Engineer: One arginine stands out on this face of the target, because two acids and an asparagine of the starting nanobody all reach for it. The target is an ACB domain-containing protein, from a family known for binding acyl-CoA. These are the sequences, each numbered straight along its chain.
Target: MRFERATKRAFELPTRPSNEKLLEMYALYKQANDGDCEGKPRGGLRERAKWKAWKSVAGTTKAEAMERYCEIVDTLMG
Starting nanobody: QVQLQESGGGLVQAGGSLRLSCAASGSAVLLLFMGWYRQAPGKQREFVAISLDGETEYAGSVKGRFTISRDNAKNTVYLQMNSLEPEDTAVYYCNVDIFSSDYWGQGTQVTVSA

Computed backbone of the complex, before any changes:
Amino acid sequence: MRFERATKRAFELPTRPSNEKLLEMYALYKQANDGDCEGKPRGGLRERAKWKAWKSVAGTTKAEAMERYCEIVDTLMG
Amino acid sequence: QVQLQESGGGLVQAGGSLRLSCAASGSAVLLLFMGWYRQAPGKQREFVAISLDGETEYAGSVKGRFTISRDNAKNTVYLQMNSLEPEDTAVYYCNVDIFSSDYWGQGTQVTVSA
Repeated sequence: MRFERATKRAFELPTRPSNEKLLEMYALYKQANDGDCEGKPRGGLRERAKWKAWKSVAGTTKAEAMERYCEIVDTLMG
Repeated sequence: QVQLQESGGGLVQAGGSLRLSCAASGSAVLLLFMGWYRQAPGKQREFVAISLDGETEYAGSVKGRFTISRDNAKNTVYLQMNSLEPEDTAVYYCNVDIFSSDYWGQGTQVTVSA
């Protein structure tokens, strides 16, 4: 399953995912594109929430992050 | 992918209140962070408020006077502005963040007269 297609399909999900699931999708998207989260959290609420989510998947390979993202989108599409 | 439309701005006397709304349309299912920024003439755009899953953050200058809220069923964020002061005069912008992409509205003018 191609990761790029899944990122486009996510905009067409039939219902809004939970906030937890949205942060998980964000984290896997970042891991897939940029690898492990580095450094310390900076900024306000938005930046810290994003950092925490991304850090939680550190160590996941880019390929595995892509696969997990695609699986989440497939499941949410039903 | 996402279009934002602000409303609710206008002219109000100091001490008054306004409620701004921002409706997101298009592919809005992925909206996680929704917030407000403002820009006064001759100044840089500044942060006002942001909402995430019931958690909120405010700029110090508006804390206690402004309240952000959202209705996820309508993909809409609100800014209740109380005890308005002339220094609050600005164009107010809605902002949403989807992954690494920011989306901005066209802005709504708020003018507070002395």
What surrounds that arginine?

Analyst: It is the target's Arg46. The binder's Asp97 and Asp102 form salt bridges with it, and Asn95 hydrogen-bonds to it. The target's Lys50 lies close by and also pairs with Asp97. Beyond this charged corner is a greasy, partly aromatic surface: the target's Ala10, Phe11, Leu22, Leu23, Met25, Tyr26 and Tyr29, met by the binder's CDR1 and CDR3. Every structure and every binding effect here is computed; none is measured.

Engineer: The first candidate carries Val29Tyr, in CDR1. What does an aromatic ring with a hydroxyl do there?

Analyst: Predicted binding is improved, so this becomes the template. Val29 rests against the target's Phe11, Leu13 and Thr15. Tyr29 gives up Phe11 but keeps the other two, adds Arg16, and its side chain hydrogen-bonds to the backbone of Leu13. Its own backbone also bonds to Arg16. The likely gain is a polar group that valine lacks, placed beside a loop with backbone to bond.

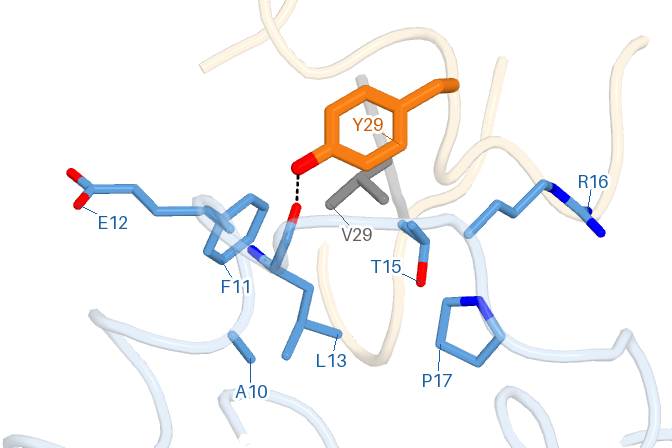
Val29Tyr, with the old side chain gray, the new one orange and the target's residues blue, including Leu13, Thr15 and Arg16. In every panel, a dashed line is a polar contact in that particular model; a bond that most other predictions lack is treated as absent in the text.

Engineer: Next is Leu31Ile, two positions along in CDR1. Does the shape of the side chain matter?

Analyst: Predicted binding is unchanged, and the template stays. Residue 31 meets the target through its backbone, which bonds to Arg16 with either side chain. The binder's Tyr29 loses its bonds to Leu13 and Arg16 in this model, yet the ranking hardly moves. Leucine and isoleucine are alike in size and greasiness, which probably explains the tie.

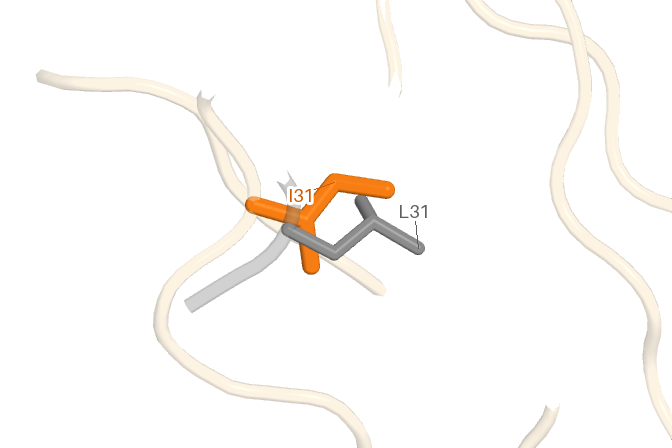
Leu31Ile, with no target residue close enough to be drawn.

Engineer: In CDR3, Asp102Glu keeps the charge and lengthens the side chain. How does that candidate fare?

Analyst: It improves predicted binding and becomes the new template. Once Tyr29 is in place, Asp102 no longer holds a steady contact with the target. Glu102 restores the salt bridge to Arg46, probably because the longer acid reaches it more easily.

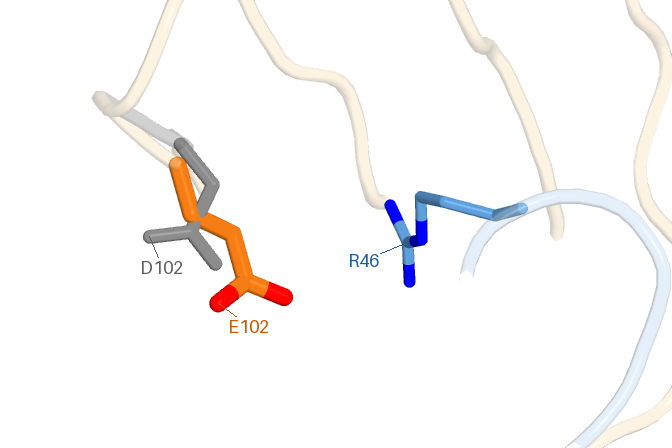
Asp102Glu beside the target's Arg46.

Engineer: Tyr29Ala cuts residue 29 back to a methyl group. What follows?

Analyst: Predicted binding is greatly reduced, so the template keeps its tyrosine. Ala29 only grazes its neighbours, and the bonds to Leu13 and Arg16 are gone. The binder's Phe99 also loses its packing on Ala10, Phe11 and Leu22. The small side chain presumably cannot replace what the tyrosine supplies in this setting.

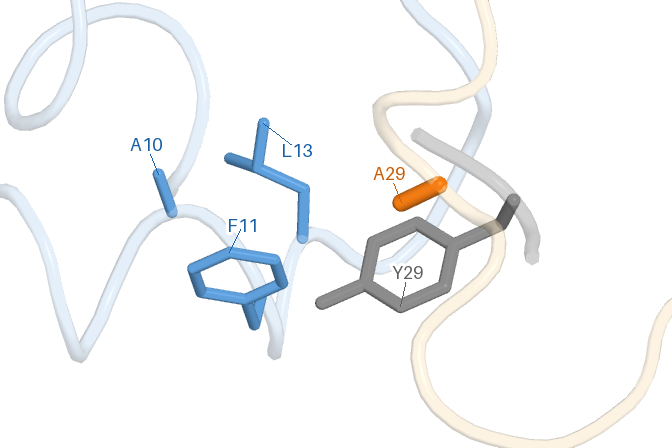
Tyr29Ala, with the old binder laid onto the new pose, near the target's Ala10, Phe11 and Leu13.

Engineer: Ser100Ile puts a greasy, branched side chain in CDR3, facing two target tyrosines. Does it suit them?

Analyst: Not here: predicted binding is reduced and the template stands. Ile100 touches the same target residues as Ser100, Tyr26 and Tyr29. Meanwhile the binder's own Tyr29 loses its bonds to Leu13 and Arg16. The bulkier side chain may disturb the fit elsewhere, though the contacts don't prove it.

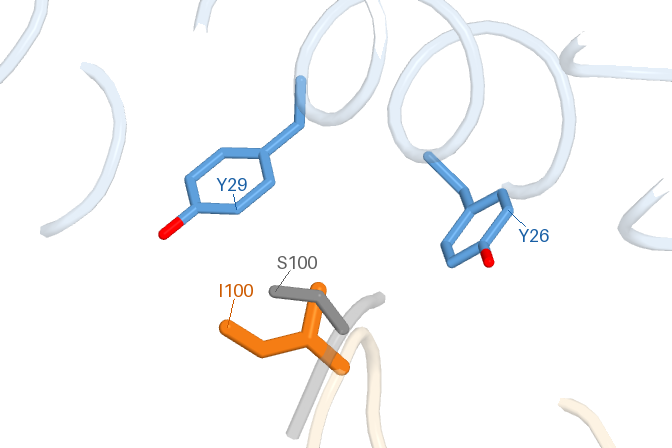
Ser100Ile facing the target's Tyr26 and Tyr29.

Engineer: Phe99Gly removes a whole side chain from CDR3. What is the effect?

Analyst: This edit reduces predicted binding, and the template is kept. Phe99 lies against the target's Ala10, Phe11, Leu22 and Met25. Gly99 has no side chain to cover them, though its backbone bonds to Lys50. The lost greasy contact probably outweighs that bond.

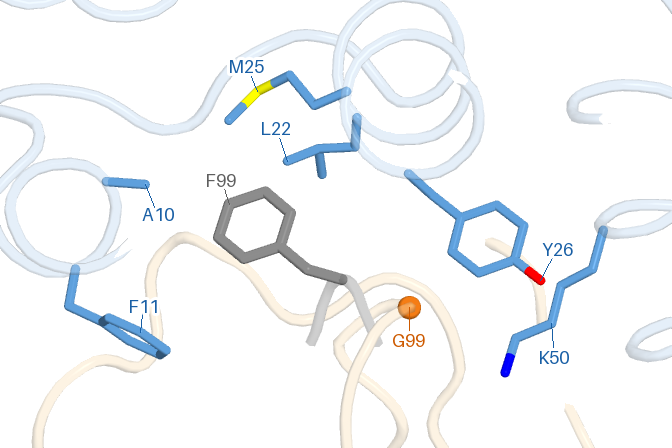
Phe99Gly near the target's Ala10, Phe11, Leu22, Met25, Tyr26 and Lys50.

Engineer: Glu57Asp, in CDR2, shortens an acid. Is the length needed?

Analyst: Apparently not, since predicted binding is unchanged; the template remains. Glu57 packs on the target's Gly44 and Leu45, and its side chain bonds to the backbone of Leu45. Asp57 loses the packing but keeps the bond, which may be the part that counts.

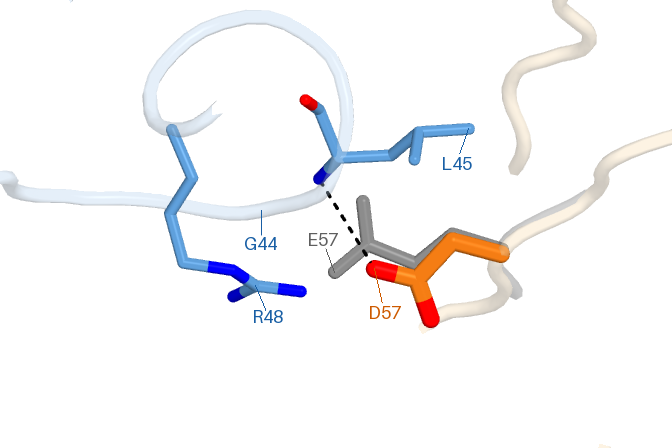
Glu57Asp near the target's Gly44, Leu45 and Arg48.

Engineer: Back to residue 100 with Ser100Arg, long and positively charged. What does the prediction say?

Analyst: Predicted binding is greatly reduced, and the template keeps Ser100. Arg100 actually gains contacts: its side chain bonds to the backbone of Thr7 and to the target's Tyr29, and it packs on Phe11. It leaves Tyr26. The contacts don't explain so large a loss; the sheer size of arginine is one possible cause.

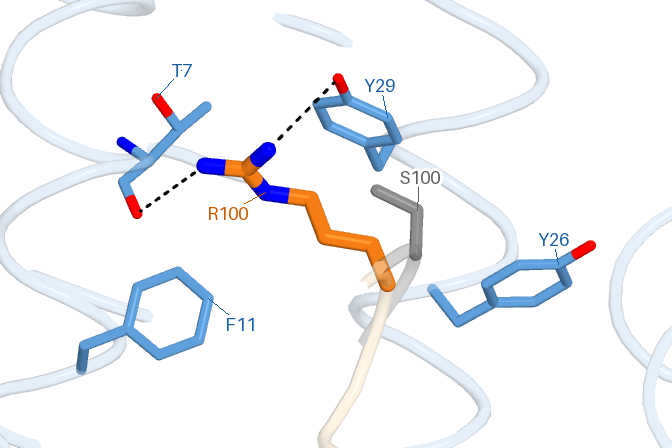
Ser100Arg near the target's Thr7, Phe11, Tyr26 and Tyr29.

Engineer: Four edits come together now: Phe33Tyr in CDR1, Asp53Val in CDR2, and Asp97Ser and Phe99Tyr in CDR3. Where does that candidate land?

Analyst: Far below the template, which stays: predicted binding is greatly reduced. The model doesn't settle on a trustworthy placement, so there are no new contacts to read. In the template, Phe33 packs on Leu45, Arg46 and Lys50, Asp53 grazes Asn19, Asp97 pairs with Arg46 and Lys50, and Phe99 covers the greasy patch. Swapping Asp97 for serine removes a charge that suits two basic residues, but the blame can't be divided among the four.

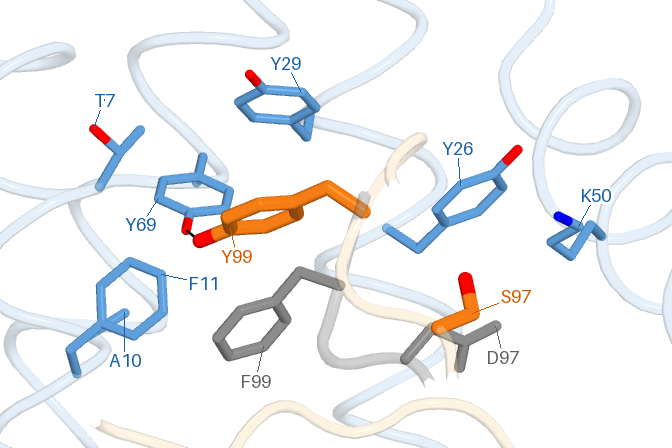
Phe99Tyr and Asp97Ser near target residues including Phe11, Tyr26, Tyr29, Lys50 and Tyr69.

Engineer: Phe99Ile keeps residue 99 greasy but drops the ring. Is that enough?

Analyst: No, predicted binding is reduced and the template holds. Ile99 packs on Met25 and Tyr26 but no longer reaches Ala10, Phe11 or Leu22. A smaller side chain probably covers too little of the patch.

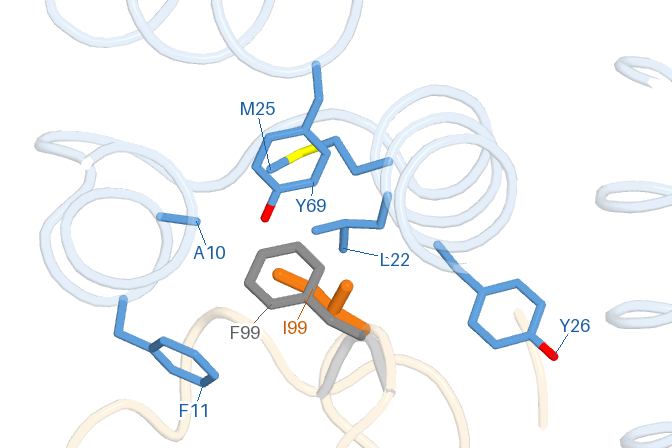
Phe99Ile near the target's Ala10, Phe11, Leu22, Met25, Tyr26 and Tyr69.

Engineer: Thr56Ala trims a CDR2 side chain. Does the target notice?

Analyst: Hardly: predicted binding is unchanged, with the same template. Thr56 only brushes the target's Leu45, and Ala56 has no steady contact at all. There was probably little to lose.

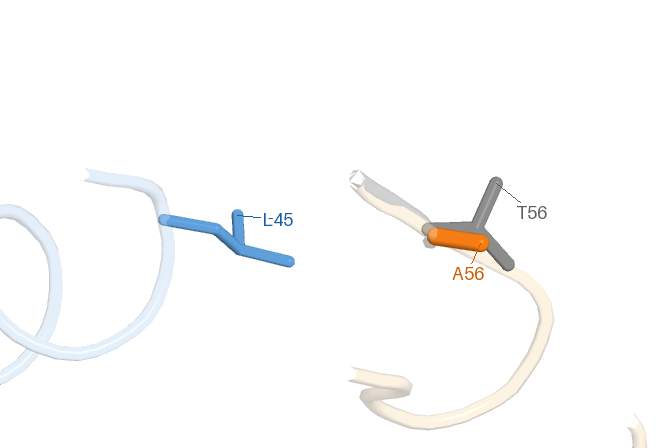
Thr56Ala near the target's Leu45.

Engineer: Another group of four: Leu30Ile, Leu32Pro and Phe33Ile in CDR1, with Thr56Val in CDR2. What happens?

Analyst: Predicted binding is greatly reduced, and the template is retained. Ile30 loses its packing on Phe11, Pro32 lets go of Leu23, and Ile33 keeps only Arg46 of the three residues Phe33 covered. Val56 still just brushes Leu45. The backbone bonds from residues 29 and 31 to Arg16 vanish too. Proline may stiffen the loop into a poorer shape, but this candidate can't isolate it.

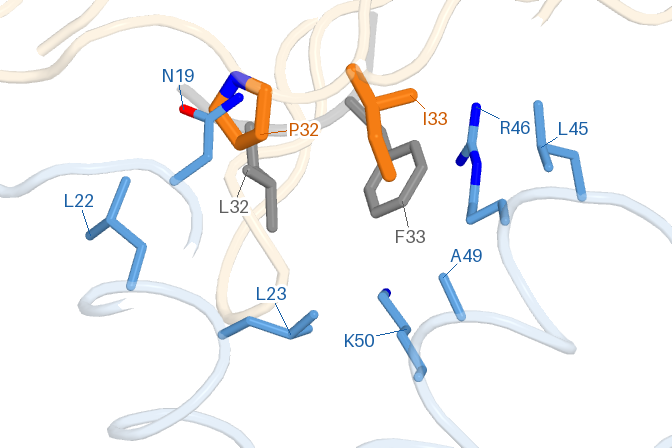
Leu32Pro and Phe33Ile near target residues including Asn19, Leu22, Leu23, Arg46 and Lys50.

Engineer: Tyr29Ala, Leu31Ile, Phe99Gly and Ser100Ile now go in as one candidate. Do their separate results add up?

Analyst: They don't: predicted binding is improved, and this candidate becomes the template. Ala29 packs on Leu13, Ile31 keeps its backbone bond to Arg16, Gly99 gains one to Lys50, and Ile100 packs on the target's Tyr29. The binder's Ser27 and Leu30 also settle on Phe11 and Ala10. Alone, none of the four helped, so the benefit belongs to the combination. One guess is that removing two large rings makes room for a closer fit, but the contacts don't establish it.

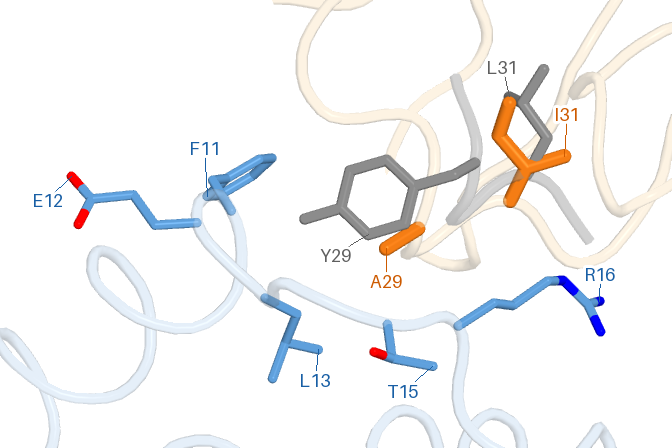
Tyr29Ala and Leu31Ile near the target's Phe11, Glu12, Leu13, Thr15 and Arg16.

Engineer: On this template, Phe33Ile is tried by itself in CDR1. Is the ring required?

Analyst: It seems not, as predicted binding is unchanged; the template stays as it is. Phe33 packs on Arg46, Ala49 and Lys50, while Ile33 holds only Arg46. In exchange, Leu52 packs on Leu45 and Asp53 hydrogen-bonds to Asn19. Those gains may offset the smaller greasy surface.

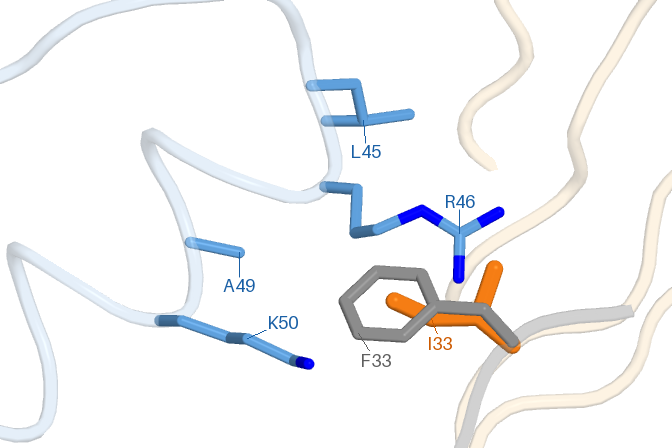
Phe33Ile near the target's Leu45, Arg46, Ala49 and Lys50.

Engineer: Next come Leu30His and Phe33Met in CDR1 with Leu52Ile and Glu55Tyr in CDR2. How does the set rank?

Analyst: Predicted binding is greatly reduced, so the template is untouched. Again the model finds no reliable placement. The template's Leu30 packs on Ala10 and Phe11, Phe33 on Arg46, Ala49 and Lys50, and Glu55 on Leu45, while Leu52 makes only light contact. A polar histidine suits a greasy patch less well than leucine, but no single edit can be held responsible.

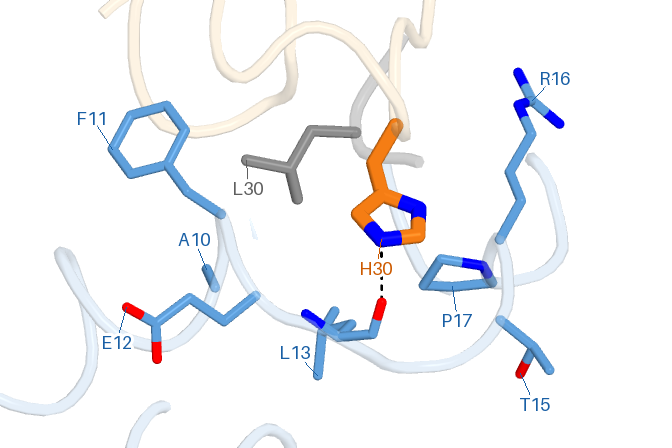
Leu30His near target residues including Ala10, Phe11, Leu13 and Arg16.

Engineer: Ala29Glu places an acid near the target's Arg16. Does the charge pay off?

Analyst: Predicted binding is reduced, and Ala29 stays in the template. Glu29 packs on Thr15 and Arg16, and its side chain bonds to the backbone of Arg16, but the packing on Leu13 is lost. On charge alone one would expect a gain, so the contacts leave this result unexplained.

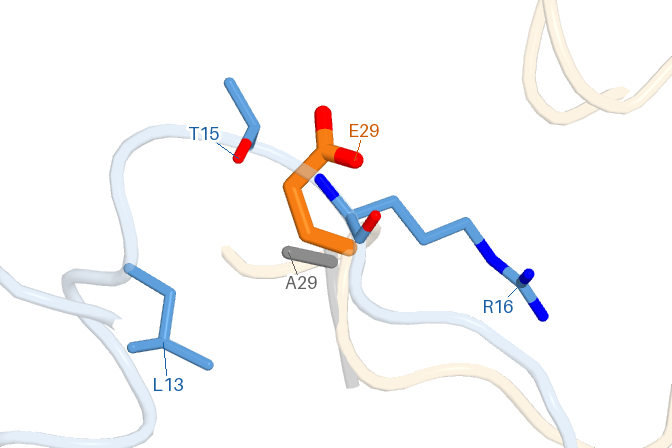
Ala29Glu near the target's Leu13, Thr15 and Arg16.

Engineer: And Gly99Asp, which gives residue 99 a charged side chain?

Analyst: Predicted binding is greatly reduced; the template keeps glycine. Asp99 hydrogen-bonds to the target's Tyr69, but the backbone bond from residue 99 to Lys50 disappears. The new bond probably doesn't repay the lost one.

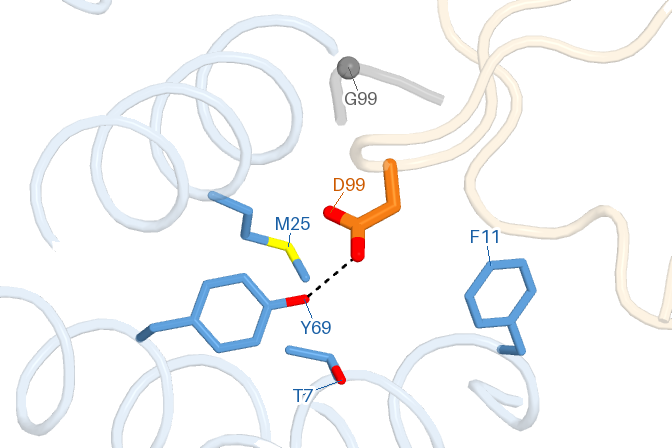
Gly99Asp, with the old binder laid onto the new pose, near the target's Thr7, Phe11, Met25 and Tyr69.

Engineer: Which design is best overall, and how does it differ from the start?

Analyst: The best is the template that came from the four-edit combination. It carries Val29Ala, Leu31Ile, Phe99Gly, Ser100Ile and Asp102Glu relative to the start, and its predicted binding is far better.
Best design: QVQLQESGGGLVQAGGSLRLSCAASGSAALILFMGWYRQAPGKQREFVAISLDGETEYAGSVKGRFTISRDNAKNTVYLQMNSLEPEDTAVYYCNVDIGISEYWGQGTQVTVSA

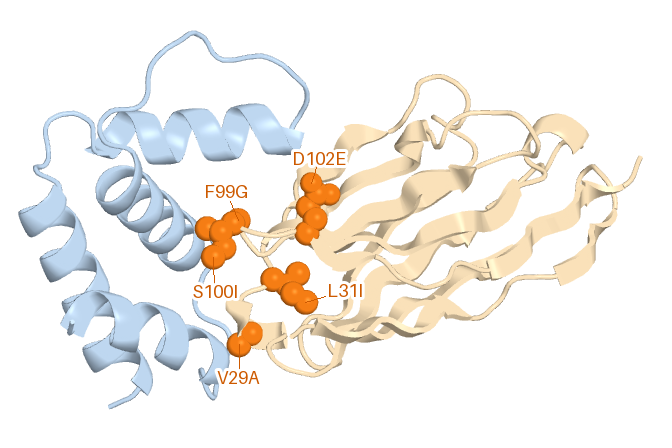
The whole final complex, with the target pale blue, the binder pale orange and the side chains that differ from the start as orange spheres.

Engineer: So what does this target want from a binder?

Analyst: The predictions favor acids around the target's Arg46 and Lys50. Glu102 is the clearest case, tested alone; Asp97 looks valuable, but it changes only within a group. At residue 57, either acid keeps the bond to Leu45's backbone. Greasy side chains suit residues 30 and 32, facing Ala10, Phe11, Leu22 and Leu23, though that too rests on grouped edits. Residue 33 accepts phenylalanine or isoleucine, and residue 31 leucine or isoleucine.

Residues 29, 99 and 100 need to be chosen together. Tyrosine, phenylalanine and serine work as one set; alanine, glycine and isoleucine, with Ile31, rank better still. Moving one member alone from the first set to the second lowers predicted binding. What to avoid is an acid at 29 or 99 in the final setting, arginine at 100 beside Phe99, and a half-sized replacement such as isoleucine for Phe99 while Tyr29 is present.